Editing a minibinder against a lambda phage tail tube protein N-terminal domain-containing protein

The target was a lambda phage tail tube protein N-terminal domain-containing protein from Aeromonas.

Target sequence, possibly a single domain of the protein: MTIEGTKPVKGAGTQLYMAAEVGEAKPNPATEGTVIRLADIKELTPPEMTAEEVEESYLDSDNPEWKEKEAGQIDPGQLSLTLAWKPADTTQRLLCNQLGQERRWFFIKYPNGAWDGFYGFVSSVGKSVQAKETITRSVKISLSGRQSPAESDWNPNA

Starting binder sequence: DYMEELLREVAEDKLRQAGRSREEVEREVERLAREFRRQVREEGPRAMNTIVLRILARLAASLQ

Folding the sequences together gives this model.
Amino acid sequence: MTIEGTKPVKGAGTQLYMAAEVGEAKPNPATEGTVIRLADIKELTPPEMTAEEVEESYLDSDNPEWKEKEAGQIDPGQLSLTLAWKPADTTQRLLCNQLGQERRWFFIKYPNGAWDGFYGFVSSVGKSVQAKETITRSVKISLSGRQSPAESDWNPNA
Amino acid sequence: DYMEELLREVAEDKLRQAGRSREEVEREVERLAREFRRQVREEGPRAMNTIVLRILARLAASLQ
């Protein structure tokens, strides 16, 4: 247990869950019947959340030659998925059918047991065909509003 | 329609993966399709995607 908490977590082996219901009300993914586990995730790229910078200018600043800045809105970014393409895998068809649907919660369970929650919608679905590589399906989820980082509001034991 | 067929195919796969017999799979899939049609009548066709996901989430929970 302790050594797993002190090592970097790889993205491979991560499970993606999709809430059954739409809307900002965040379900607990551990509650039975509220989420669907998606299988065969090859790679998962979590989003990079960034804050905009807003310049401030004050006539009475003590050091006017230096810019003053405030934090602006936080952009929750975009979640990217790579799936191994399996023509008979109906779970991938469920995910692809979500293209352009209403916003809902998605959850990622990392191999170390940590969870992230992401509120957004499927904004991109594609395929990648490369020689000498397995065919993969790429999916992007654009995020909206406040998100649940792995180390914060989402620990069901806290 | 397309959404009911998707529901049937995913439910069939999940039930087979859980080791259910062919007869059980056919019976359960038909029951779920009837539930889907009932909920669509109550909530309207714009809710079809959510209804499919709701039914499948409940099915997955029952098969644990």
């Amino acid at each position: 247990m302790t050594i797993e908490g002190t090592k970097p977590v790889k993205g491979a082996g991560t499970q993606l869950y999709m809430a059954a219901e739409v809307g900002e009300a965040k379900p607990n993914p551990a509650t039975e019947g509220t989420v669907i586990r998606l299988a065969d995730i090859k790679e998962l790229t979590p989003p990079e959340m960034t804050a905009e910078e807003v310049e401030e200018s004050y006539l009475d600043s003590d050091n006017p030659e230096w810019k003053e800045k405030e934090a602006g809105q936080i952009d929750p970014g975009q979640l990217s998925l790579t799936l191994a393409w399996k023509p008979a895998d109906t779970t991938q068809r469920l995910l692809c059918n979500q293209l352009g649907q209403e916003r809902r919660w998605f959850f990622i369970k990392y191999p170390n047991g940590a969870w992230d929650g992401f509120y957004g919608f499927v904004s991109s679905v594609g395929k990648s065909v490369q020689a000498k590589e397995t065919i993969t399906r790429s999916v992007k989820i654009s995020l909206s509003g406040r998100q649940s980082p792995a180390e914060s509001d989402w620990n069901p034991n806290a | 329609d397309y959404m009911e067929e998707l529901l049937r195919e995913v439910a069939e796969d999940k039930l087979r993966q859980a080791g259910r017999s062919r007869e059980e799979v056919e019976r359960e899939v038909e029951r779920l399709a009837r539930e889907f049609r009932r909920q669509v009548r109550e909530e309207g066709p714009r809710a079809m995607n959510t209804i499919v996901l709701r039914i499948l989430a409940r099915l997955a929970a029952s098969l644990q």

All structures and binding outcomes here were predicted by a model, and none was measured experimentally.

1. The first trial made two edits in helix 3 of the starting binder, Leu53→Met and Ala61→Asn. Leu53 had rested against the target's Met18, Ala20 and Ile36, and Ala61 against its Glu32. By the score, the variant was far inferior, so the starting design remained the template, the running best on which edits were made. The model could not place the variant with confidence, which left no reliable contacts to show which edit was responsible.

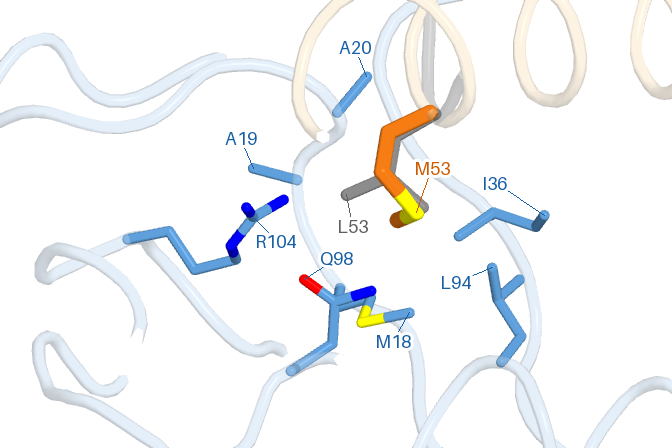
Leu53→Met, with the old side chain in gray, the new one in orange and target residues, including Met18, Ala20 and Ile36, in blue. Throughout, dashed lines are the polar contacts of just the one model drawn; a bond that most other predictions lack is treated as absent in the text.

2. Asp13→Thr in helix 1 was paired with Val52→Gln in helix 3. Asp13 had lain against the target's Thr90 and hydrogen-bonded to it, while Val52 only grazed target Leu94. The pair was inferior to the template by the score. Gln52 made fuller contact with Leu94, but Thr13 had no lasting partner, and other contacts disappeared, including the hydrogen bond from binder Thr50 to target Arg104. Losing the hold on Thr90 was a plausible cost, though the edits were not separated.

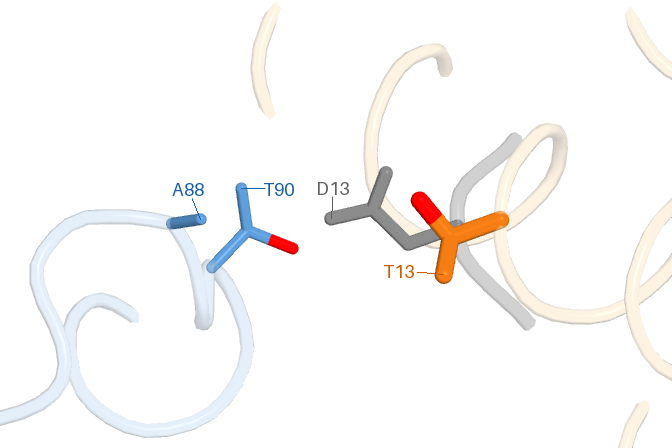
Asp13→Thr beside the target's Ala88 and Thr90.

3. Val52→Lys, on its own, replaced the valine that brushed target Leu94. The score was essentially unchanged, and the edit was not kept. The lysine lay along Leu94 and hydrogen-bonded to target Asn97, as its hydrocarbon stem and amino tip allow, and binder Leu53 picked up target Arg104. These additions brought no evident benefit, perhaps because an exposed hydrogen bond barely repays the cost of ordering a flexible side chain.

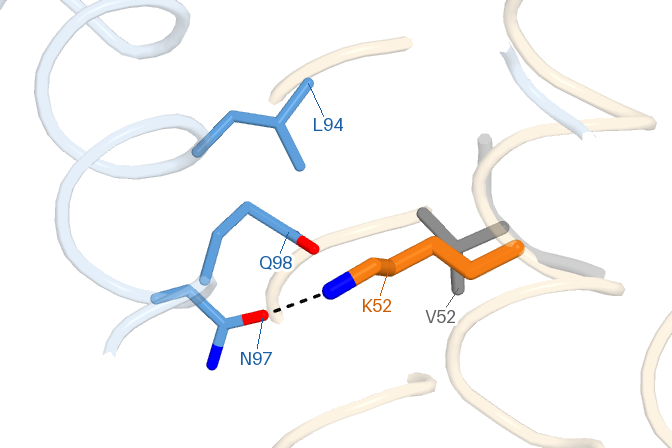
Val52→Lys with target residues Leu94, Asn97 and Gln98.

4. Gln64→Arg changed the binder's last residue, which sat beyond helix 3 in marginal contact with target Glu32. This variant came out about level with the template, which stayed in place. Arg64 settled against Glu32 and formed a salt bridge. The charges were complementary, but a pair at a chain end, probably mobile and well hydrated, may have been worth little.

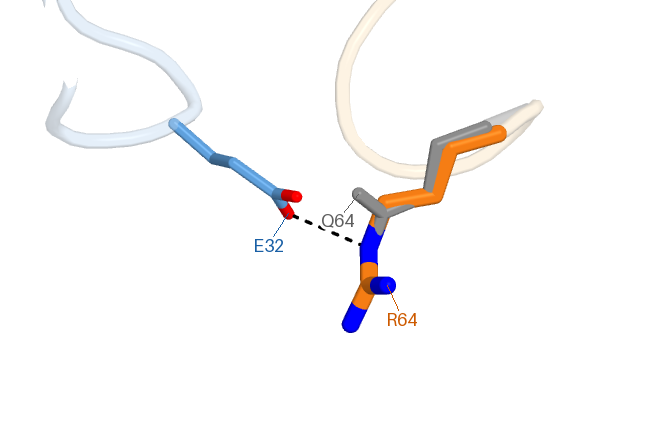
Gln64→Arg next to the target's Glu32.

5. Two edits in helix 1 came together, Met3→Gln and Val10→Ile. Met3 had just reached target Asn97, and Val10 had nestled against target Thr90 and Leu94. The result was inferior by the score. Gln3 still skimmed Asn97 and Ile10 kept the valine's partners, so the contacts did not explain the decline.

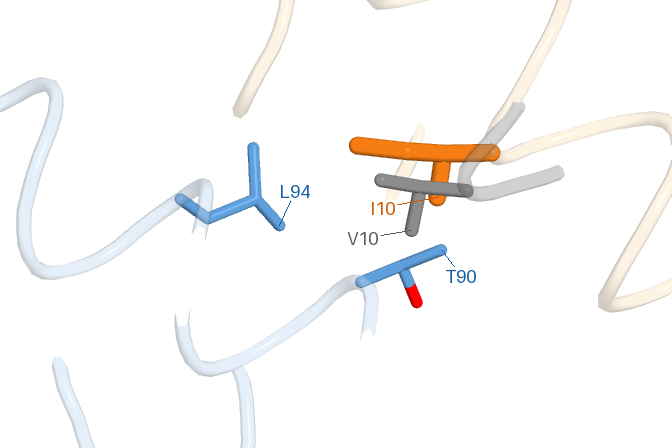
Val10→Ile with the target's Thr90 and Leu94.

6. Leu6→Ile in helix 1 was combined with Leu53→Met. Leu6 had spanned Arg93, Leu94 and Asn97 on a target helix, and Leu53 had covered the target's Met18, Ala20 and Ile36. The score marked this design as inferior. Ile6 retained only Asn97, possibly because a side chain branched near the backbone reached less far. Met53 added target Leu94 and Arg104 to its neighbours, while binder Thr50 lost its hydrogen bond to Arg104. Either edit could have done the harm.

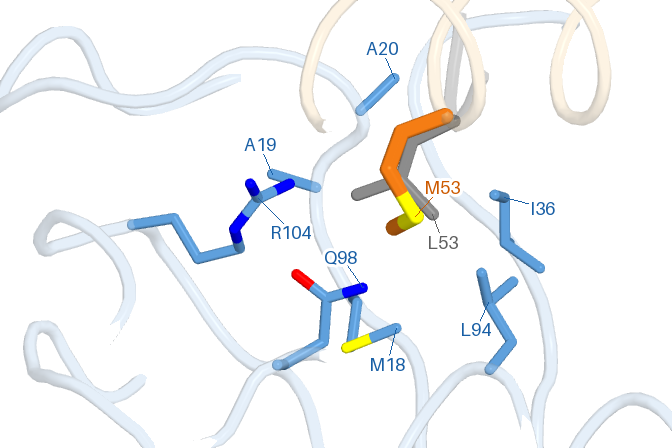
Leu53→Met among target residues Met18, Ala20, Ile36, Leu94 and Arg104.

7. Leu53→Thr put a smaller, polar side chain where leucine had met the target's Met18, Ala20 and Ile36. It was superior by the score and became the template. Thr53 kept those neighbours, gained contact with target Arg104, and hydrogen-bonded both to that arginine and to the backbone of Ala20. Binder Thr50 exchanged its bond to Arg104 for bonds to target Glu21 and the Val22 backbone, and binder Asn49 gained one to target Asn97. The site had looked hydrophobic, but it apparently held polar groups that a short hydroxyl-bearing side chain could satisfy without giving up the packing.

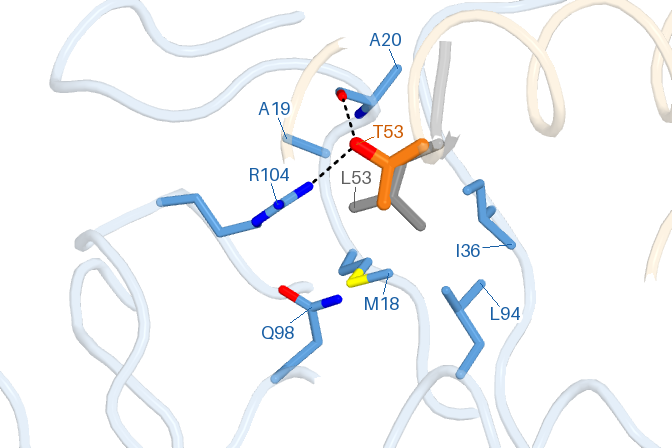
Leu53→Thr with the target's Met18, Ala20, Ile36 and Arg104.

8. Gln17→Arg in helix 1 and Ala60→Ile in helix 3 altered two residues that had no consistent contact with the target. Together they proved superior by the score, and both were carried forward. Arg17 hydrogen-bonded to the backbone of Ala88 in a target loop, while Ile60 lightly touched target Ile36. Arginine's reach probably extended the interface, although a contribution from the isoleucine could not be excluded.

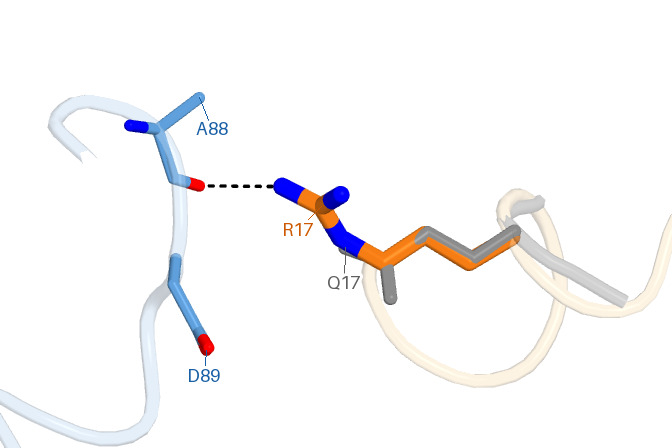
Gln17→Arg near target residues Ala88 and Asp89.

9. Arg17→Gln and Thr53→Leu restored two starting residues while leaving Ile60. Arg17 had bonded to the target's Ala88 backbone, and Thr53 to its Ala20 backbone and Arg104. By the score, the reversion was far inferior. Those bonds vanished, and although Leu53 still packed into the site, binder Thr50 left target Glu21 and Val22 to hydrogen-bond to Arg104 again. This suggested that residue 53 also governed how Thr50 met the target, and that Ile60 could not sustain the earlier gains alone.

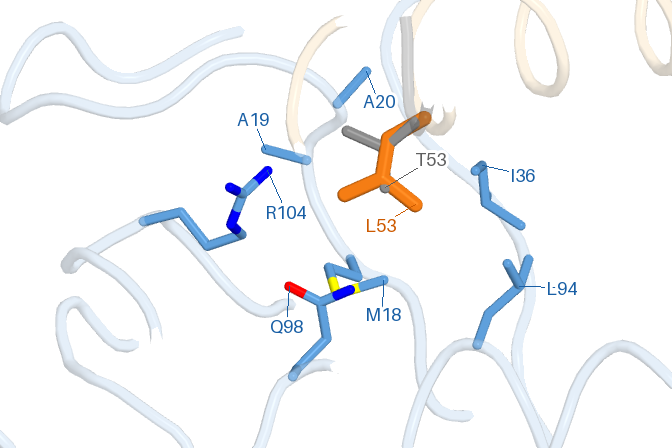
Thr53→Leu amid the target's Met18, Ala20, Ile36, Leu94 and Arg104.

10. Asn49→Leu and Leu56→Glu were both in helix 3. In the template, Asn49 hydrogen-bonded to target Gln98 and Glu102 and touched Gln101, while Leu56 leaned on target Leu94. The variant was inferior by a wide margin in the score. Leu49 lay against target Asn97, Gln98 and Gln101 without hydrogen bonds, Glu56 met target Ile36 instead of Leu94, and binder Asp13 lost target Thr90. Each edit looked mismatched, one putting hydrocarbon among polar groups and the other a charge on a hydrophobic surface.

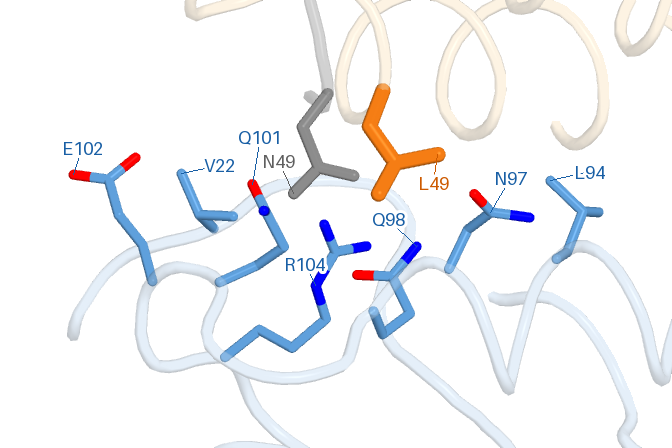
Asn49→Leu with target residues Asn97, Gln98, Gln101 and Glu102.

11. Glu9→His and Asp13→Phe replaced two acids in helix 1. Glu9 had formed a salt bridge with target Arg93, and Asp13 had hydrogen-bonded to target Thr90 while sitting near the like charge of Asp89. The score hardly moved, and the template was retained. His9 made only glancing contact with Thr90 and Arg93, whereas Phe13 spread over the target's Ala88, Asp89 and Thr90. New packing and relief of charge repulsion may have offset the lost polar interactions.

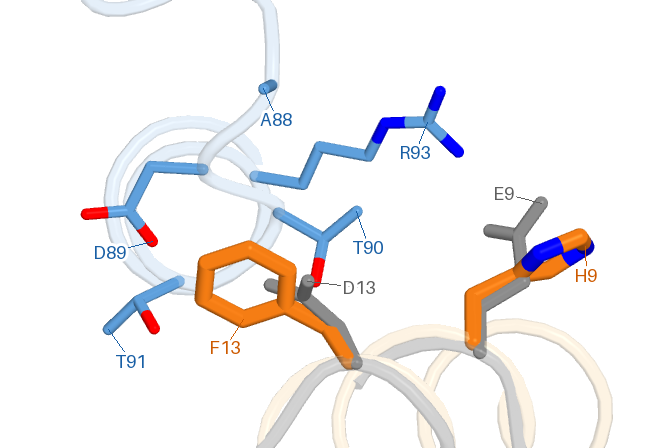
Asp13→Phe and Glu9→His with the target's Ala88, Asp89, Thr90 and Arg93.

12. Ala57→Glu changed a helix 3 residue whose methyl group sat against target Ala20 and Ile36. This single edit left the design far inferior by the score. No dependable binding arrangement emerged, so the reason had to be inferred from the template. There the helix probably ran too close to the target to admit a longer side chain, particularly a charged one.

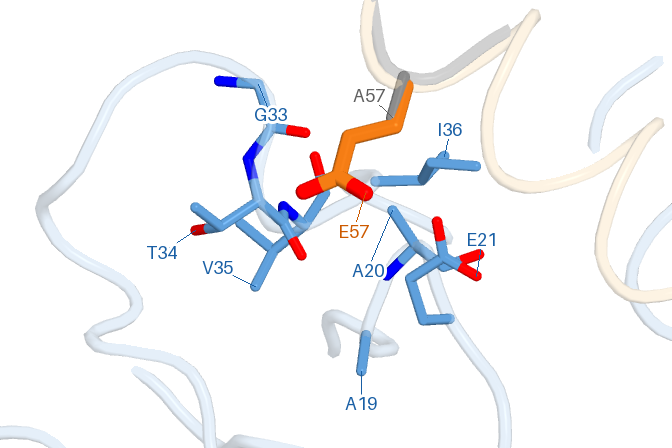
Ala57→Glu, overlaid on the template's pose, with target residues including Ala20, Glu21, Gly33 and Ile36.

13. Thr50→Ile exchanged one branched side chain in helix 3 for another. Thr50 had touched target Val22 and hydrogen-bonded to its backbone and to target Glu21. The isoleucine version was inferior by the score. It still touched Val22 but made neither bond. Binder Arg54 also lost its backbone hydrogen bond with target Ala20 and its packing against Glu21, and binder Ala57 lost Ala20. The hydroxyl therefore seemed to help seat this stretch of helix against the target loop.

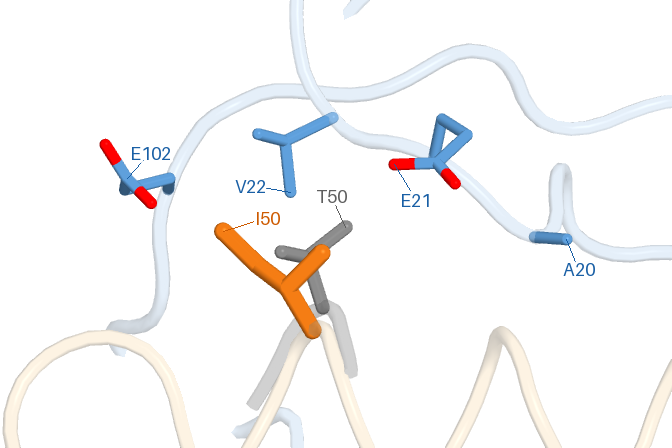
Thr50→Ile beside the target's Ala20, Glu21, Val22 and Glu102.

14. Asn49→Tyr and Ala57→Leu enlarged two binder residues, the first bonded to target Gln98 and Glu102, the second tucked against target Ala20 and Ile36. The score placed the variant as far inferior, and the model found no convincing way to dock it. Crowding at position 57 would fit both this result and the glutamate tried there, but the tyrosine might also have contributed by removing Asn49's hydrogen bonds.

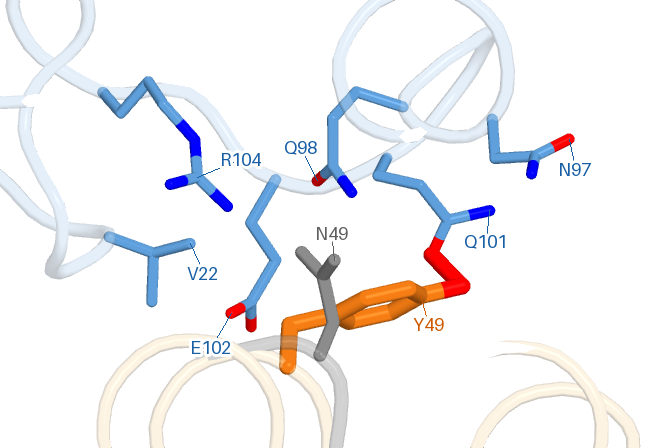
Asn49→Tyr among target residues Asn97, Gln98, Gln101 and Glu102.

15. Leu6→Phe was tried with Thr53→Met. Leu6 had contacted the target's Arg93, Leu94 and Asn97, and Thr53 had touched its Met18 and Ile36 while bonding to Ala20 and Arg104. The combination was far inferior by the score. Phe6 lost Asn97, Met53 packed without the threonine's hydrogen bonds, and binder Thr50 lost its bonds to target Glu21 and Val22. The resemblance to trial 9 pointed toward position 53, without clearing the phenylalanine.

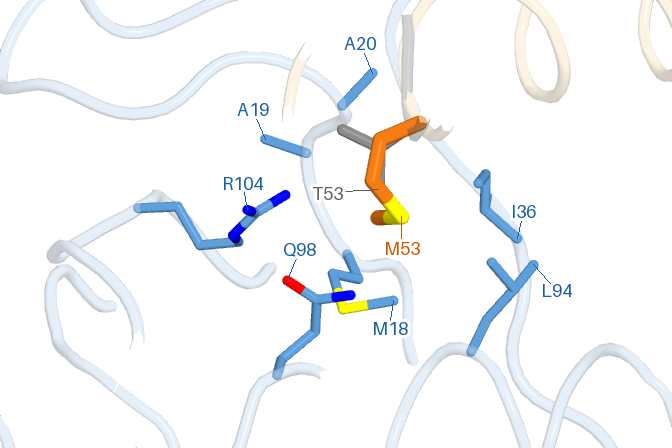
Thr53→Met with the target's Met18, Ala20, Ile36 and Arg104.

16. Met3→Asn and Val52→Lys changed residues in faint contact with target Asn97 and Leu94, respectively. This design was superior by the score and became the template. Asn3 made no stable contact, Lys52 again lay along Leu94 and hydrogen-bonded to Asn97, and binder Thr53 lost its contact with target Ile36. Since the lysine alone had made little difference in trial 3, the gain could have come from Asn3, from the pairing, or from the lysine acting in a changed template.

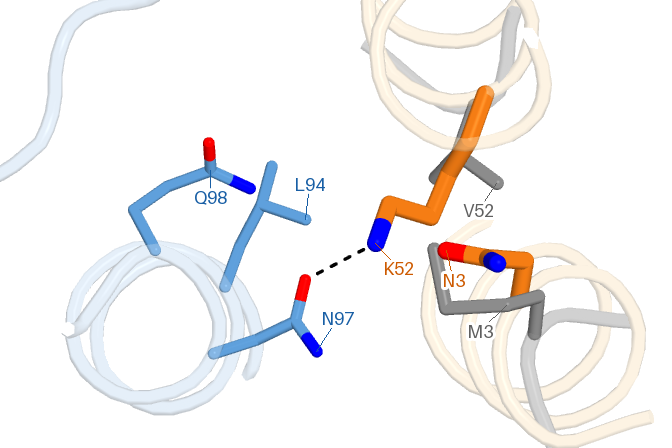
Val52→Lys and Met3→Asn with target residues Leu94, Asn97 and Gln98.

17. Thr50→Arg and Thr53→Arg replaced the threonines that hydrogen-bonded to the target's Ala20 to Val22 loop and, in the case of Thr53, to its Arg104. By the score, the outcome was far inferior. The predicted complex was too uncertain for contacts to be read. The arginines were probably too long for this close approach, and would have brought positive charge near Arg104, but their separate effects were unknown.

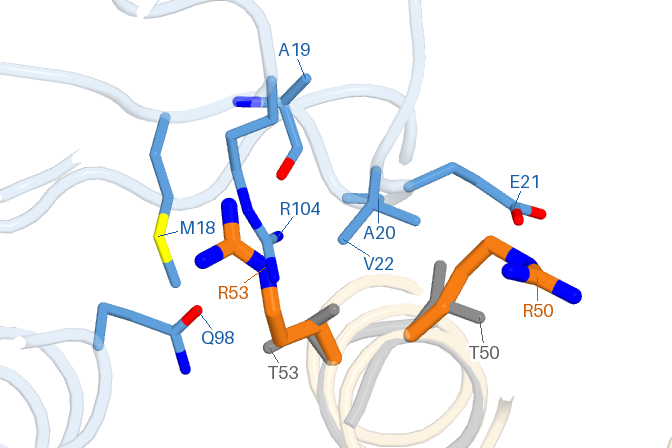
Thr53→Arg and Thr50→Arg with the target's Met18, Ala20, Glu21, Val22 and Arg104.

The best design was that of trial 16, carrying Met3→Asn, Gln17→Arg, Val52→Lys, Leu53→Thr and Ala60→Ile. It was far superior to the start by the score, and its interface was predicted with confidence.

Final binder sequence: DYNEELLREVAEDKLRRAGRSREEVEREVERLAREFRRQVREEGPRAMNTIKTRILARLIASLQ

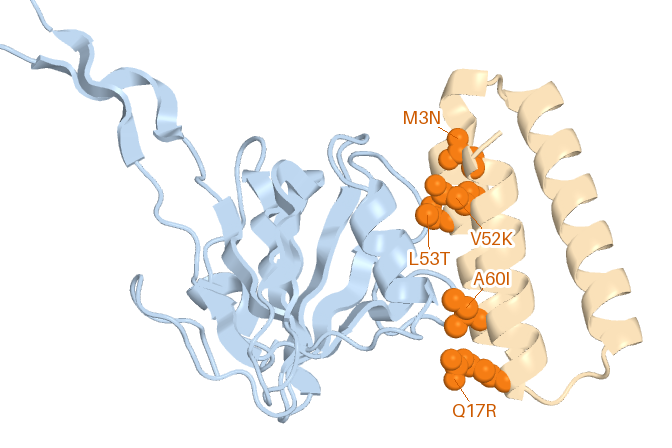
The whole final complex, with the target in pale blue, the binder in pale orange and side chains that differ from the start as orange spheres.

The predictions favored a binder whose helix 3 presented small side chains to the target's Ala20 to Val22 loop. The clearest preference was for threonine at binder position 53, bonding to the target's Ala20 backbone and Arg104. Single edits also supported threonine at 50 and alanine at 57. Binder Arg54, never edited, formed a salt bridge with target Glu21. Paired edits suggested keeping a hydrogen-bonding Asn49 and a hydrophobic Leu56.

On helix 1, the favored design kept Leu6 and Val10 against the target helix running from Thr90 to Asn97, and used Arg17 to reach the target's Ala88 backbone. Arg17 arrived with Ile60, as Lys52 did with Asn3, so those gains belonged to the pairs. Binder positions 9 and 13 tolerated a joint exchange of acids for aromatic rings, and an extra salt bridge at 64 added nothing evident. The predictions argued against leucine or longer side chains at 53, loss of the hydroxyl at 50 and added bulk at 57, and less directly against a charge at 56 or a large hydrophobic residue at 49.